# Tuning a nanobody against an Alkalibacterium UPF0178 protein

The target is the UPF0178 protein SAMN04488099_10371 from Alkalibacterium. Its site is a largely helical, acidic surface near the end of the sequence shown.

Target: MKILVDADACPKKETIIAEAQNYQIEVLLVSSISHYSTKELPDGIERIWVDKGCDQADFKIMKLAYPNDIVVTQDYGLASMLLPKRCRVLHHEGYEYTERIIQKLVDGRHISAAMRRSNMNKSRVKSLNPFADEQQYAFDDLLRQVIDEQLDETERVEN

Starting nanobody: QVQLQESGGGLVQAGGSLRLSCTVSGRNFGLGALGWFRQAAGKGREFVAAMYWLNGSTYHTDSVKGRFTISKDSAKNTMYLQMNSLKPEDTAVYYCAHALYSRRNFSESKFDNWGQGTQVTVSS

Backbone model:
């Protein structure tokens, strides 16, 4: 089990690294080469560089992600592709993507398309925030809980 | 503060079934673990079953494994204990409880918040 981070858009990299070190879990930070840095990283933390362009980090994360991995991203399109792979997908604002959340996003896209065809004001669609009804957690609390759950799942001895 | 309320207890014949409900509210109840405990007359509280709310993983003590099933309804913030093939030995007050840290340690001392309890009586 490892943690993959869509690193260019994630303001919580230091939190993720600190928690991963406490649990001795590998972290892959996927970044655009346009943000290149020679900064040294702790053991178990790797930077994966991708070319500039839309979706390059997403494609790389999809290739590297295995079942039971944890992925941190704000891209719900990436999240929709990772959930079928049995990954846990977190938003840095303290939410987890679920099948229910993805379904809200799919439904919202259908509504937005219908509104464009009807020439309706796009501001009405903002009320379809997929996290609007979700409990927000402090990100470090959520990350620790998800790590604990994934570790216990691999060590399951009862049920 | 996590708050819990049990319902669904009652009198049932041996071999019968009963479903308990635990409605949960409060900040951060989805972190840690939710559990069912029971206390027979004159005895201490013992662990029955637990779940992690976020991923839905479940754990059962050996004496109820295969007979009791823990589940949830996320829309109603409710945890359930489905009890099948009930025995007179299952007679107890059943409690739901919450613990912020549980990494498979479901001892009574780890659980900070408790419901009021619901009586289950299994007649022979």
């Amino acid at each position: 089990m490892k943690i993959l981070v869509d690193a260019d858009a994630c303001p919580k990299k230091e939190t993720i690294i600190a928690e991963a070190q406490n649990y001795q879990i590998e972290v892959l930070l996927v970044s655009s080469i346009s943000h290149y840095s020679t900064k040294e990283l702790p053991d178990g933390i790797e930077r994966i560089w991708v070319d500039k362009g839309c979706d390059q980090a997403d494609f790389k994360i999809m290739k590297l992600a295995y079942p039971n991995d944890i992925v941190v991203t704000q891209d719900y399109g990436l999240a929709s592709m990772l959930l079928p792979k049995r990954c846990r997908v977190l938003h840095h604002e303290g939410y987890e993507y679920t099948e229910r959340i993805i379904q809200k996003l799919v439904d919202g896209r259908h509504i937005s398309a219908a509104m464009r065809r009807s020439n309706m004001n796009k501001s009405r669609v903002k009320s379809l925030n997929p996290f609007a009804d979700e409990q927000q957690y402090a990100f470090d609390d959520l990350l620790r809980q998800v790590i604990d759950e994934q570790l216990d799942e691999t060590e399951r001895v009862e049920n | 503060q996590v708050q819990l309320q049990e319902s669904g207890g009652g009198l049932v014949q041996a071999g019968g079934s009963l479903r308990l409900s635990c409605t949960v509210s409060g900040r951060n109840f989805g972190l840690g673990a939710l559990g069912w405990f029971r206390q027979a007359a004159g005895k201490g509280r013992e662990f029955v079953a637990a779940m992690y709310w976020l991923n839905g993983s479940t754990y059962h003590t050996d004496s109820v494994k295969g007979r009791f099933t823990i589940s949830k309804d996320s829309a109603k913030n409710t945890m359930y204990l489905q009890m099948n093939s009930l025995k007179p030995e299952d007679t107890a007050v059943y409690y739901c409880a919450h613990a912020l840290y549980s990494r498979r340690n479901f001892s009574e001392s780890k659980f900070d918040n408790w419901g009021q309890g619901t009586q289950v009586t299994v007649s022979s």

All structures and binding effects here are computed predictions, not experimental findings. Numbering runs sequentially along each chain, without an antibody scheme. Each candidate changes the baseline, the best design so far, and is compared with it.

## 1. G32S and Y101F

Will G32S with Y101F let the binder engage the target more strongly? No, it is predicted to engage far less strongly. In the baseline, Gly32 in CDR1 hydrogen-bonds through its backbone to target Gln145, while Tyr101 in CDR3 grazes target Asp148. The candidate has no reliable pose. Serine may crowd the backbone contact, but the two changes cannot be separated.

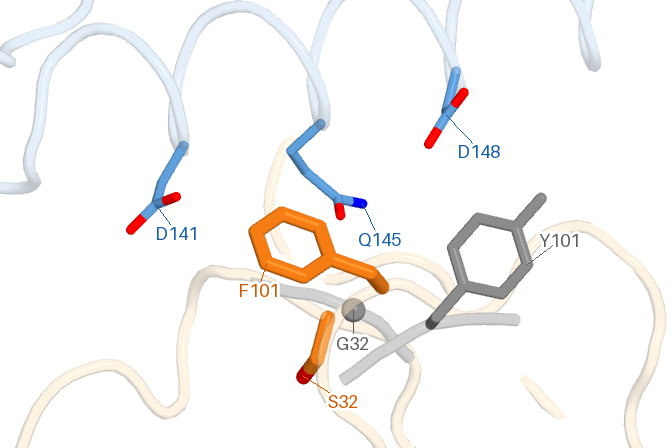
G32S and Y101F beside target Asp141, Gln145 and Asp148, with old side chains gray, new ones orange and target residues blue. The close-ups each come from a single predicted structure, whose polar contacts are dashed; only those that persist from model to model count as bonds in the text.

## 2. N105G and K110R

Should the N105G, K110R candidate bind worse than the baseline? Yes, worse in the model. Neither original CDR3 residue touches the target steadily. Gly105 only brushes target Val157, Arg110 makes no lasting contact, and binder Arg103 loses its packing against target Leu151. The cost may be indirect, through loop shape.

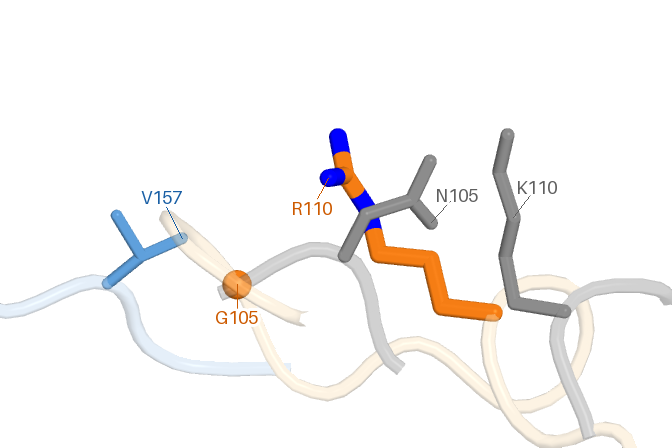
N105G and K110R, with target Val157.

## 3. L31N and T58L

How does the L31N, T58L candidate compare with the baseline? Predicted binding is far weaker. Leu31 in CDR1 lies against target Tyr137, Asp141 and Gln145, and the backbone of Thr58 in CDR2 hydrogen-bonds to target Arg156. The candidate's placement is uncertain. Polar asparagine may replace leucine's packing poorly, though T58L could also be responsible.

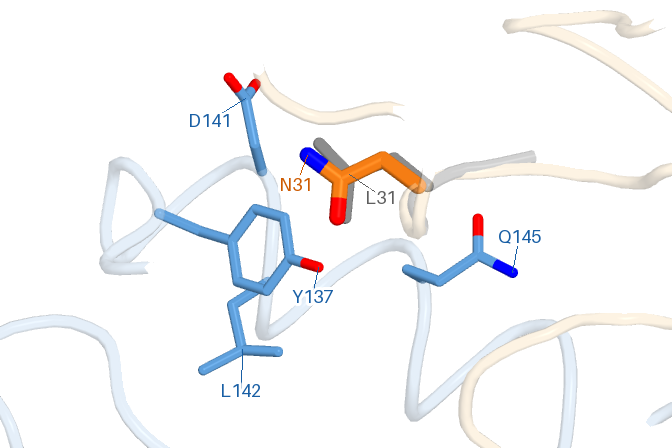
L31N, laid onto the earlier design's pose, with target Tyr137, Asp141, Leu142 and Gln145.

## 4. L54H

Will L54H strengthen engagement? No, the predicted hold is far weaker. Leu54 in CDR2 rests against target Gln145, whereas the histidine candidate finds no dependable pose. A flat, polar ring may fit badly where leucine's aliphatic tip sits.

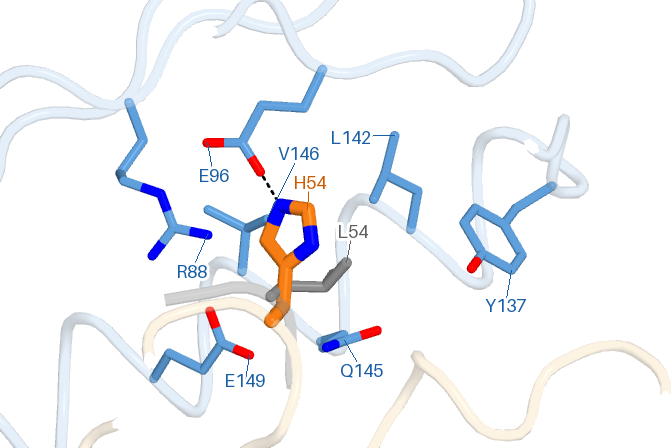
L54H amid target residues including Tyr137, Leu142, Gln145 and Glu149.

## 5. G32I and Y52N

Should we expect G32I with Y52N to bind worse? Yes, far worse, with no trustworthy pose. In the baseline, Gly32 bonds to target Gln145, while Tyr52 in CDR2 packs against target Glu149 and Asp152 and hydrogen-bonds to the latter. Either added bulk at 32 or the missing ring at 52 could be the cause.

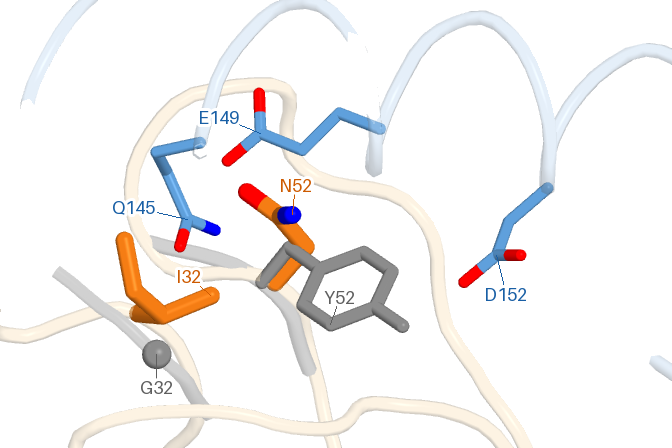
G32I and Y52N, laid onto the earlier design's pose, with target Gln145, Glu149 and Asp152.

## 6. L54I

How does L54I bind relative to the baseline? More weakly, the model predicts, and its pose is uncertain. Isoleucine keeps leucine's size and hydrophobicity but branches nearer the backbone. Together with the histidine result, this suggests that packing against target Gln145 depends on leucine's particular shape.

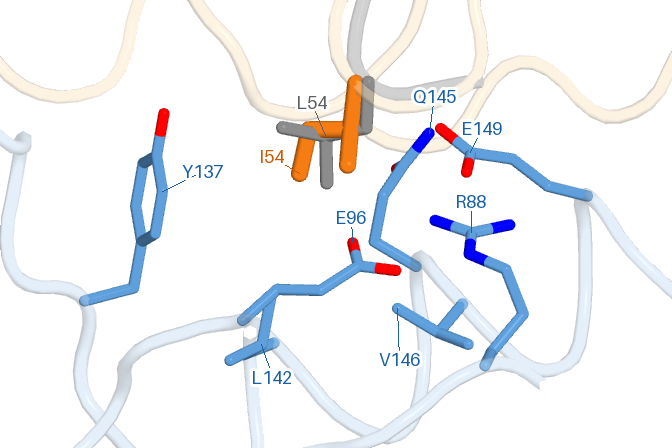
L54I amid target residues including Tyr137, Leu142, Gln145 and Glu149.

## 7. S57K and S102V

Will S57K with S102V give a stronger hold? No, a weaker one is predicted. In CDR2, Ser57's hydrogen bond to target Glu153 becomes a lysine salt bridge, but that puts a positive charge near target Arg156. Position 102 in CDR3 has no steady contact before or after.

Binder Asn55 gains a hydrogen bond to target Glu149, while Tyr52 loses its packing on target Asp152 and Thr58 its bond to target Arg156. Repulsion may offset the salt bridge, although valine's share is unknown.

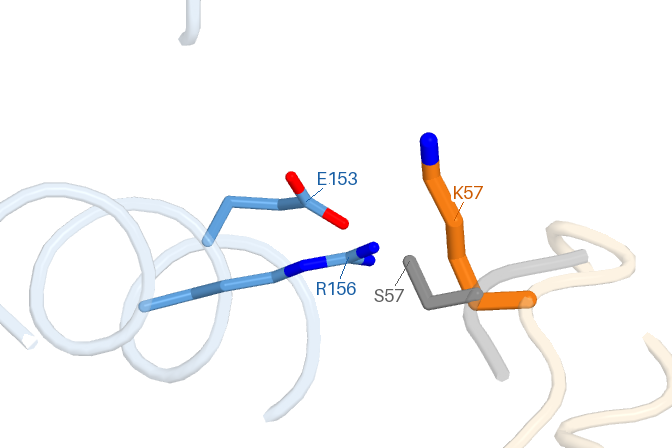
S57K beside target Glu153 and Arg156.

## 8. Y52F

Should Y52F bind worse than the baseline? Yes, predicted binding is far worse, and no pose is convincing. Phenylalanine keeps the ring but lacks the hydroxyl that can bond to target Asp152. A wholly nonpolar ring probably suits this acidic spot poorly.

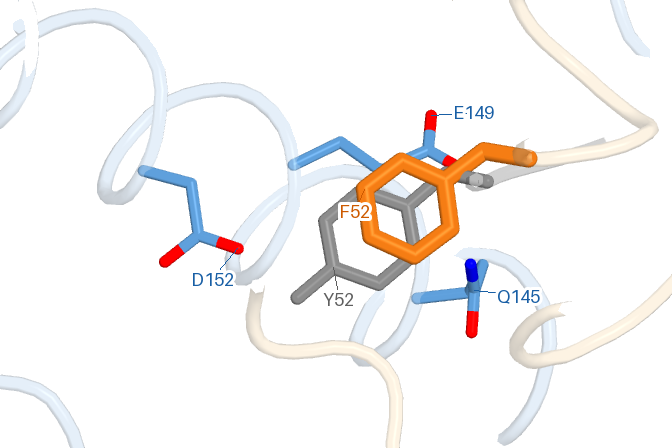
Y52F beside target Gln145, Glu149 and Asp152.

## 9. Y52H

How does Y52H compare with the baseline? It is predicted to bind more tightly. His52 still packs against target Glu149 but gives up tyrosine's contacts with target Asp152, and binder Arg103 leaves target Leu151. These losses do not explain the gain. A compact polar ring may suit the carboxylates, which would also fit phenylalanine's result. Y52H joins the baseline.

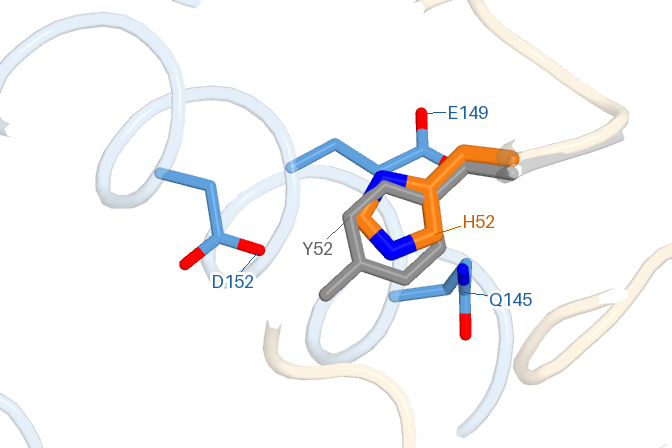
Y52H beside target Gln145, Glu149 and Asp152.

## 10. G30S and N55T

Will G30S with N55T improve engagement? No, modelled engagement falls sharply, and the pose is unresolved. In the baseline, Gly30 in CDR1 skims target Tyr137, while Asn55 in CDR2 packs against target Glu149 and bonds to it through the backbone. Branched threonine might strain this turn, but G30S is not ruled out.

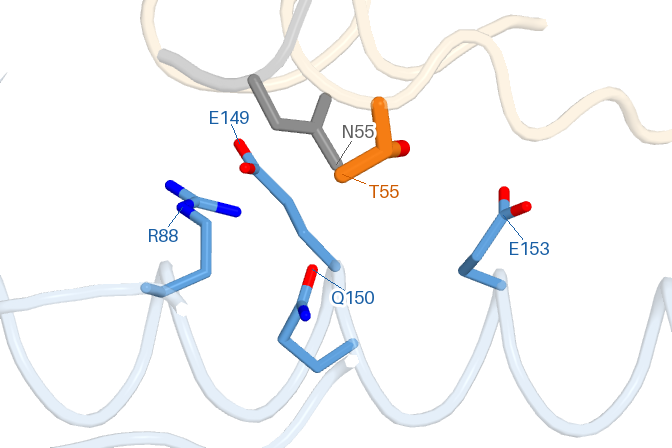
N55T with target Arg88, Glu149, Gln150 and Glu153.

## 11. Y59L

Is Y59L expected to bind worse? Yes, worse than the baseline. Tyr59 in CDR2 lies against target Arg156, whereas leucine makes no steady contact. Binder Ser57 also loses its hydrogen bond to target Glu153. An aromatic face probably suits arginine's flat, charged end better.

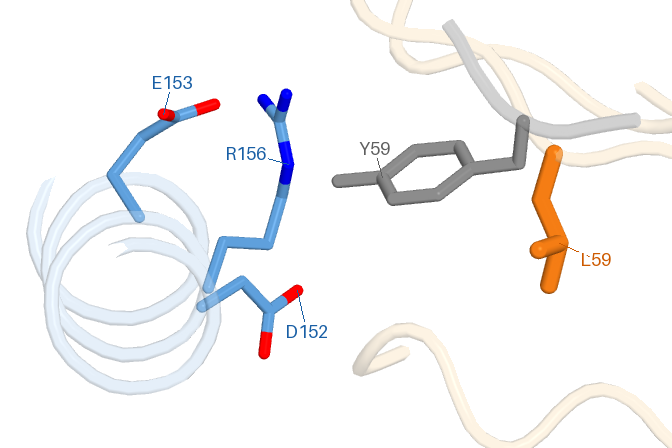
Y59L beside target Asp152, Glu153 and Arg156.

## 12. S102R

How does S102R bind compared with the baseline? Far more weakly, by prediction. Ser102 now packs against target Asp148 and hydrogen-bonds to it. Arginine forms a salt bridge there and packs against target Arg144, Gln145 and Asp148, but brings its charge close to Arg144. Repulsion and crowding plausibly outweigh the added contacts.

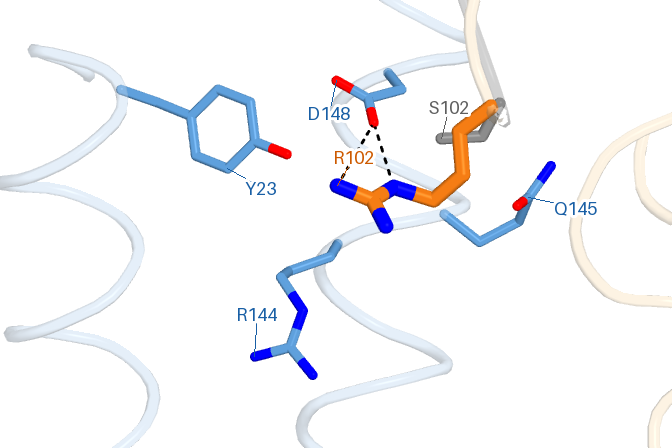
S102R with target Tyr23, Arg144, Gln145 and Asp148.

## 13. N55G

Will N55G let the binder engage more strongly? Yes, in the model it does. Glycine gives up asparagine's packing against target Glu149 but keeps the backbone hydrogen bond. Its conformational freedom may let the turn make that bond with less strain. N55G is carried forward.

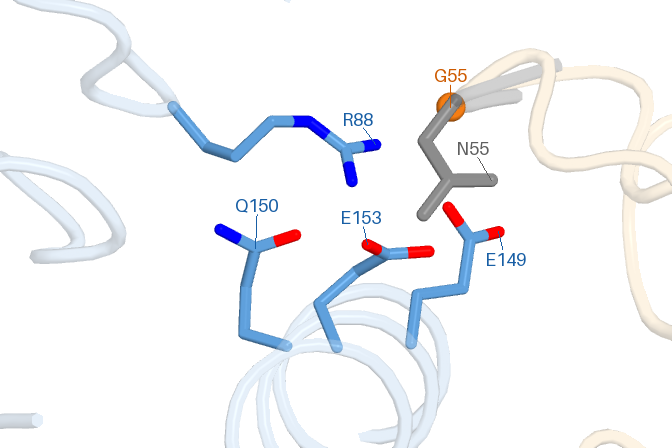
N55G with target Arg88, Glu149, Gln150 and Glu153.

## 14. R104N

Should R104N bind worse than the baseline? Yes, the prediction is worse. Like Arg104 in CDR3, asparagine packs against target Asp152 and bonds to it through the backbone. It sheds both the packing and the like-charge contact with target Arg156, which binder Tyr59 now packs against and hydrogen-bonds to. Binder Ser102 loses its packing on target Asp148. The contacts are mixed, but removing a positive charge may cost attraction to this acidic helix.

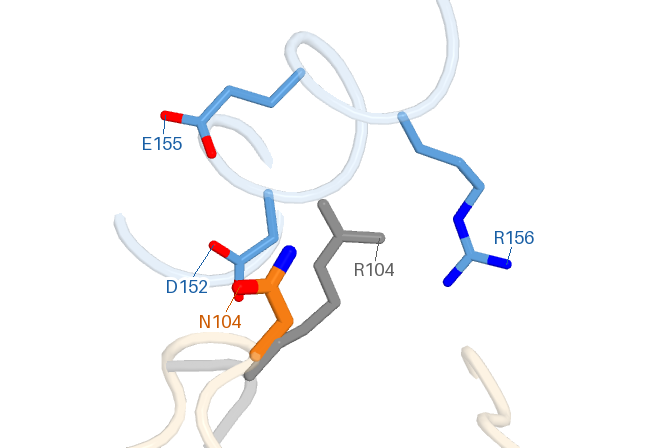
R104N beside target Asp152, Glu155 and Arg156.

## 15. Y59W and F111Y

How does the Y59W, F111Y candidate compare? Predicted binding is tighter. Tyr59 only grazes target Asp152, Glu153 and Arg156 in this baseline, whereas the broader Trp59 packs against Asp152 and Arg156. Position 111 in CDR3 has no steady contact either way.

Binder Asn28 gains packing on target Tyr137, His52 a hydrogen bond to target Asp152, and Ser102 packing on target Gln145. Binder Arg104's like-charge contact with target Arg156 disappears. Tryptophan is a plausible contributor, but neither change is tested alone. Both enter the baseline.

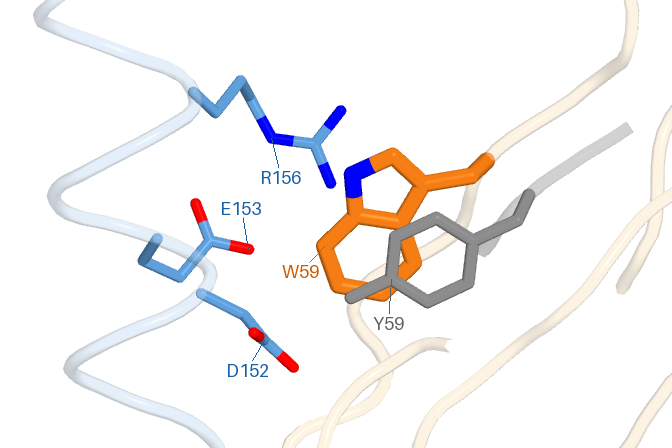
Y59W beside target Asp152, Glu153 and Arg156.

## 16. W53K

Will W53K strengthen the binder's hold? No, it is predicted to be far weaker, with no settled pose. Trp53 in CDR2 makes only glancing contact with target Glu149, so direct contacts do not explain this. Its ring may support the loop's shape.

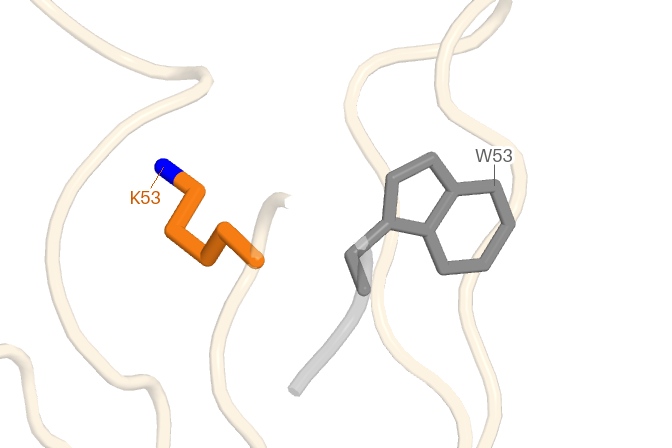
W53K, with no target residue close enough to be drawn.

## 17. R103W

Should we expect R103W to bind worse? Yes, far worse. Arg103 in CDR3 packs against target Asp148 and Asp152 and forms salt bridges with Asp152 and Glu155. Tryptophan keeps only the Asp152 packing. Binder Ser102 also loses its packing on target Gln145, and Arg104 its salt bridge to target Glu155. Bulk apparently cannot replace charge here.

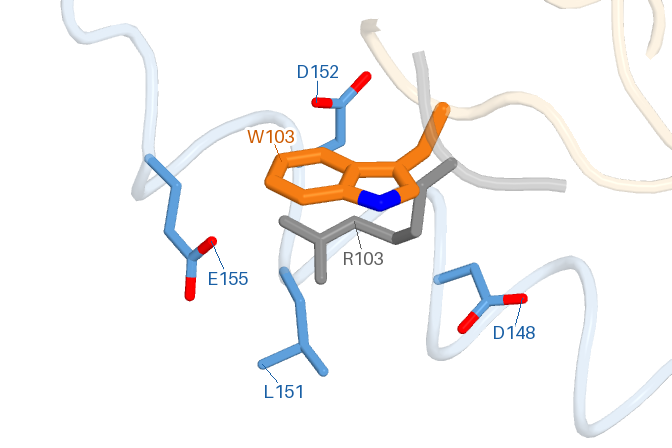
R103W with target Asp148, Leu151, Asp152 and Glu155.

## 18. G55V

How does G55V compare with the baseline? Modelled binding is far weaker, and the pose is unreliable. Gly55 bonds to target Glu149 through its backbone. Valine, like threonine, branches close to the backbone and may disfavor a turn that asparagine tolerates and glycine suits.

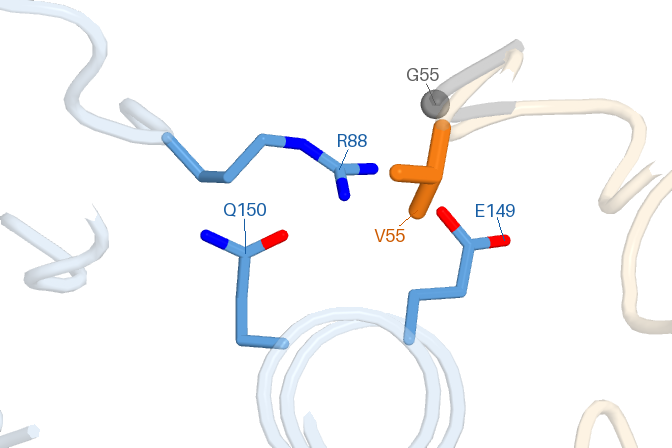
G55V, laid onto the earlier design's pose, with target Arg88, Glu149 and Gln150.

## The resulting design

Candidate 15 is the best overall, carrying Y52H, N55G, Y59W and F111Y. It is predicted to bind far better than the starting nanobody, and its interface is modelled with confidence.

Final sequence: QVQLQESGGGLVQAGGSLRLSCTVSGRNFGLGALGWFRQAAGKGREFVAAMHWLGGSTWHTDSVKGRFTISKDSAKNTMYLQMNSLKPEDTAVYYCAHALYSRRNFSESKYDNWGQGTQVTVSS

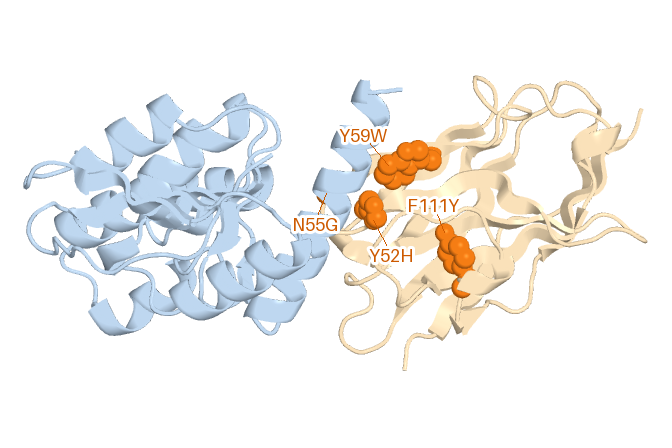
The final complex, with the target pale blue, the binder pale orange and side chains that differ from the start as orange spheres.

## What this target wants

The predictions favor positive charge aimed at target Asp152 and Glu155, supplied by binder Arg103 and Arg104. Beside them, small polar residues serve well: binder Ser102 at target Asp148, and Ser57 at target Glu153.

In the binder's CDR2, they favor a compact polar ring at 52 against target Glu149 and Asp152, tryptophan at 53, glycine at 55, and a broad aromatic at 59 against target Arg156. Binder Leu31 and Leu54 cover target Tyr137 and Gln145, while the backbones of binder residues 32, 55 and 58 bond to target Gln145, Glu149 and Arg156, respectively.

The predictions disfavor a nonpolar ring at binder position 52, branching near the backbone at 54 or 55, and loss of either CDR3 arginine. Keeping Gly32 looks prudent, though its replacements come only in pairs of changes. Although the site is acidic, new positive charges near target Arg144 or Arg156 accompany weaker predicted binding, even when they form a salt bridge.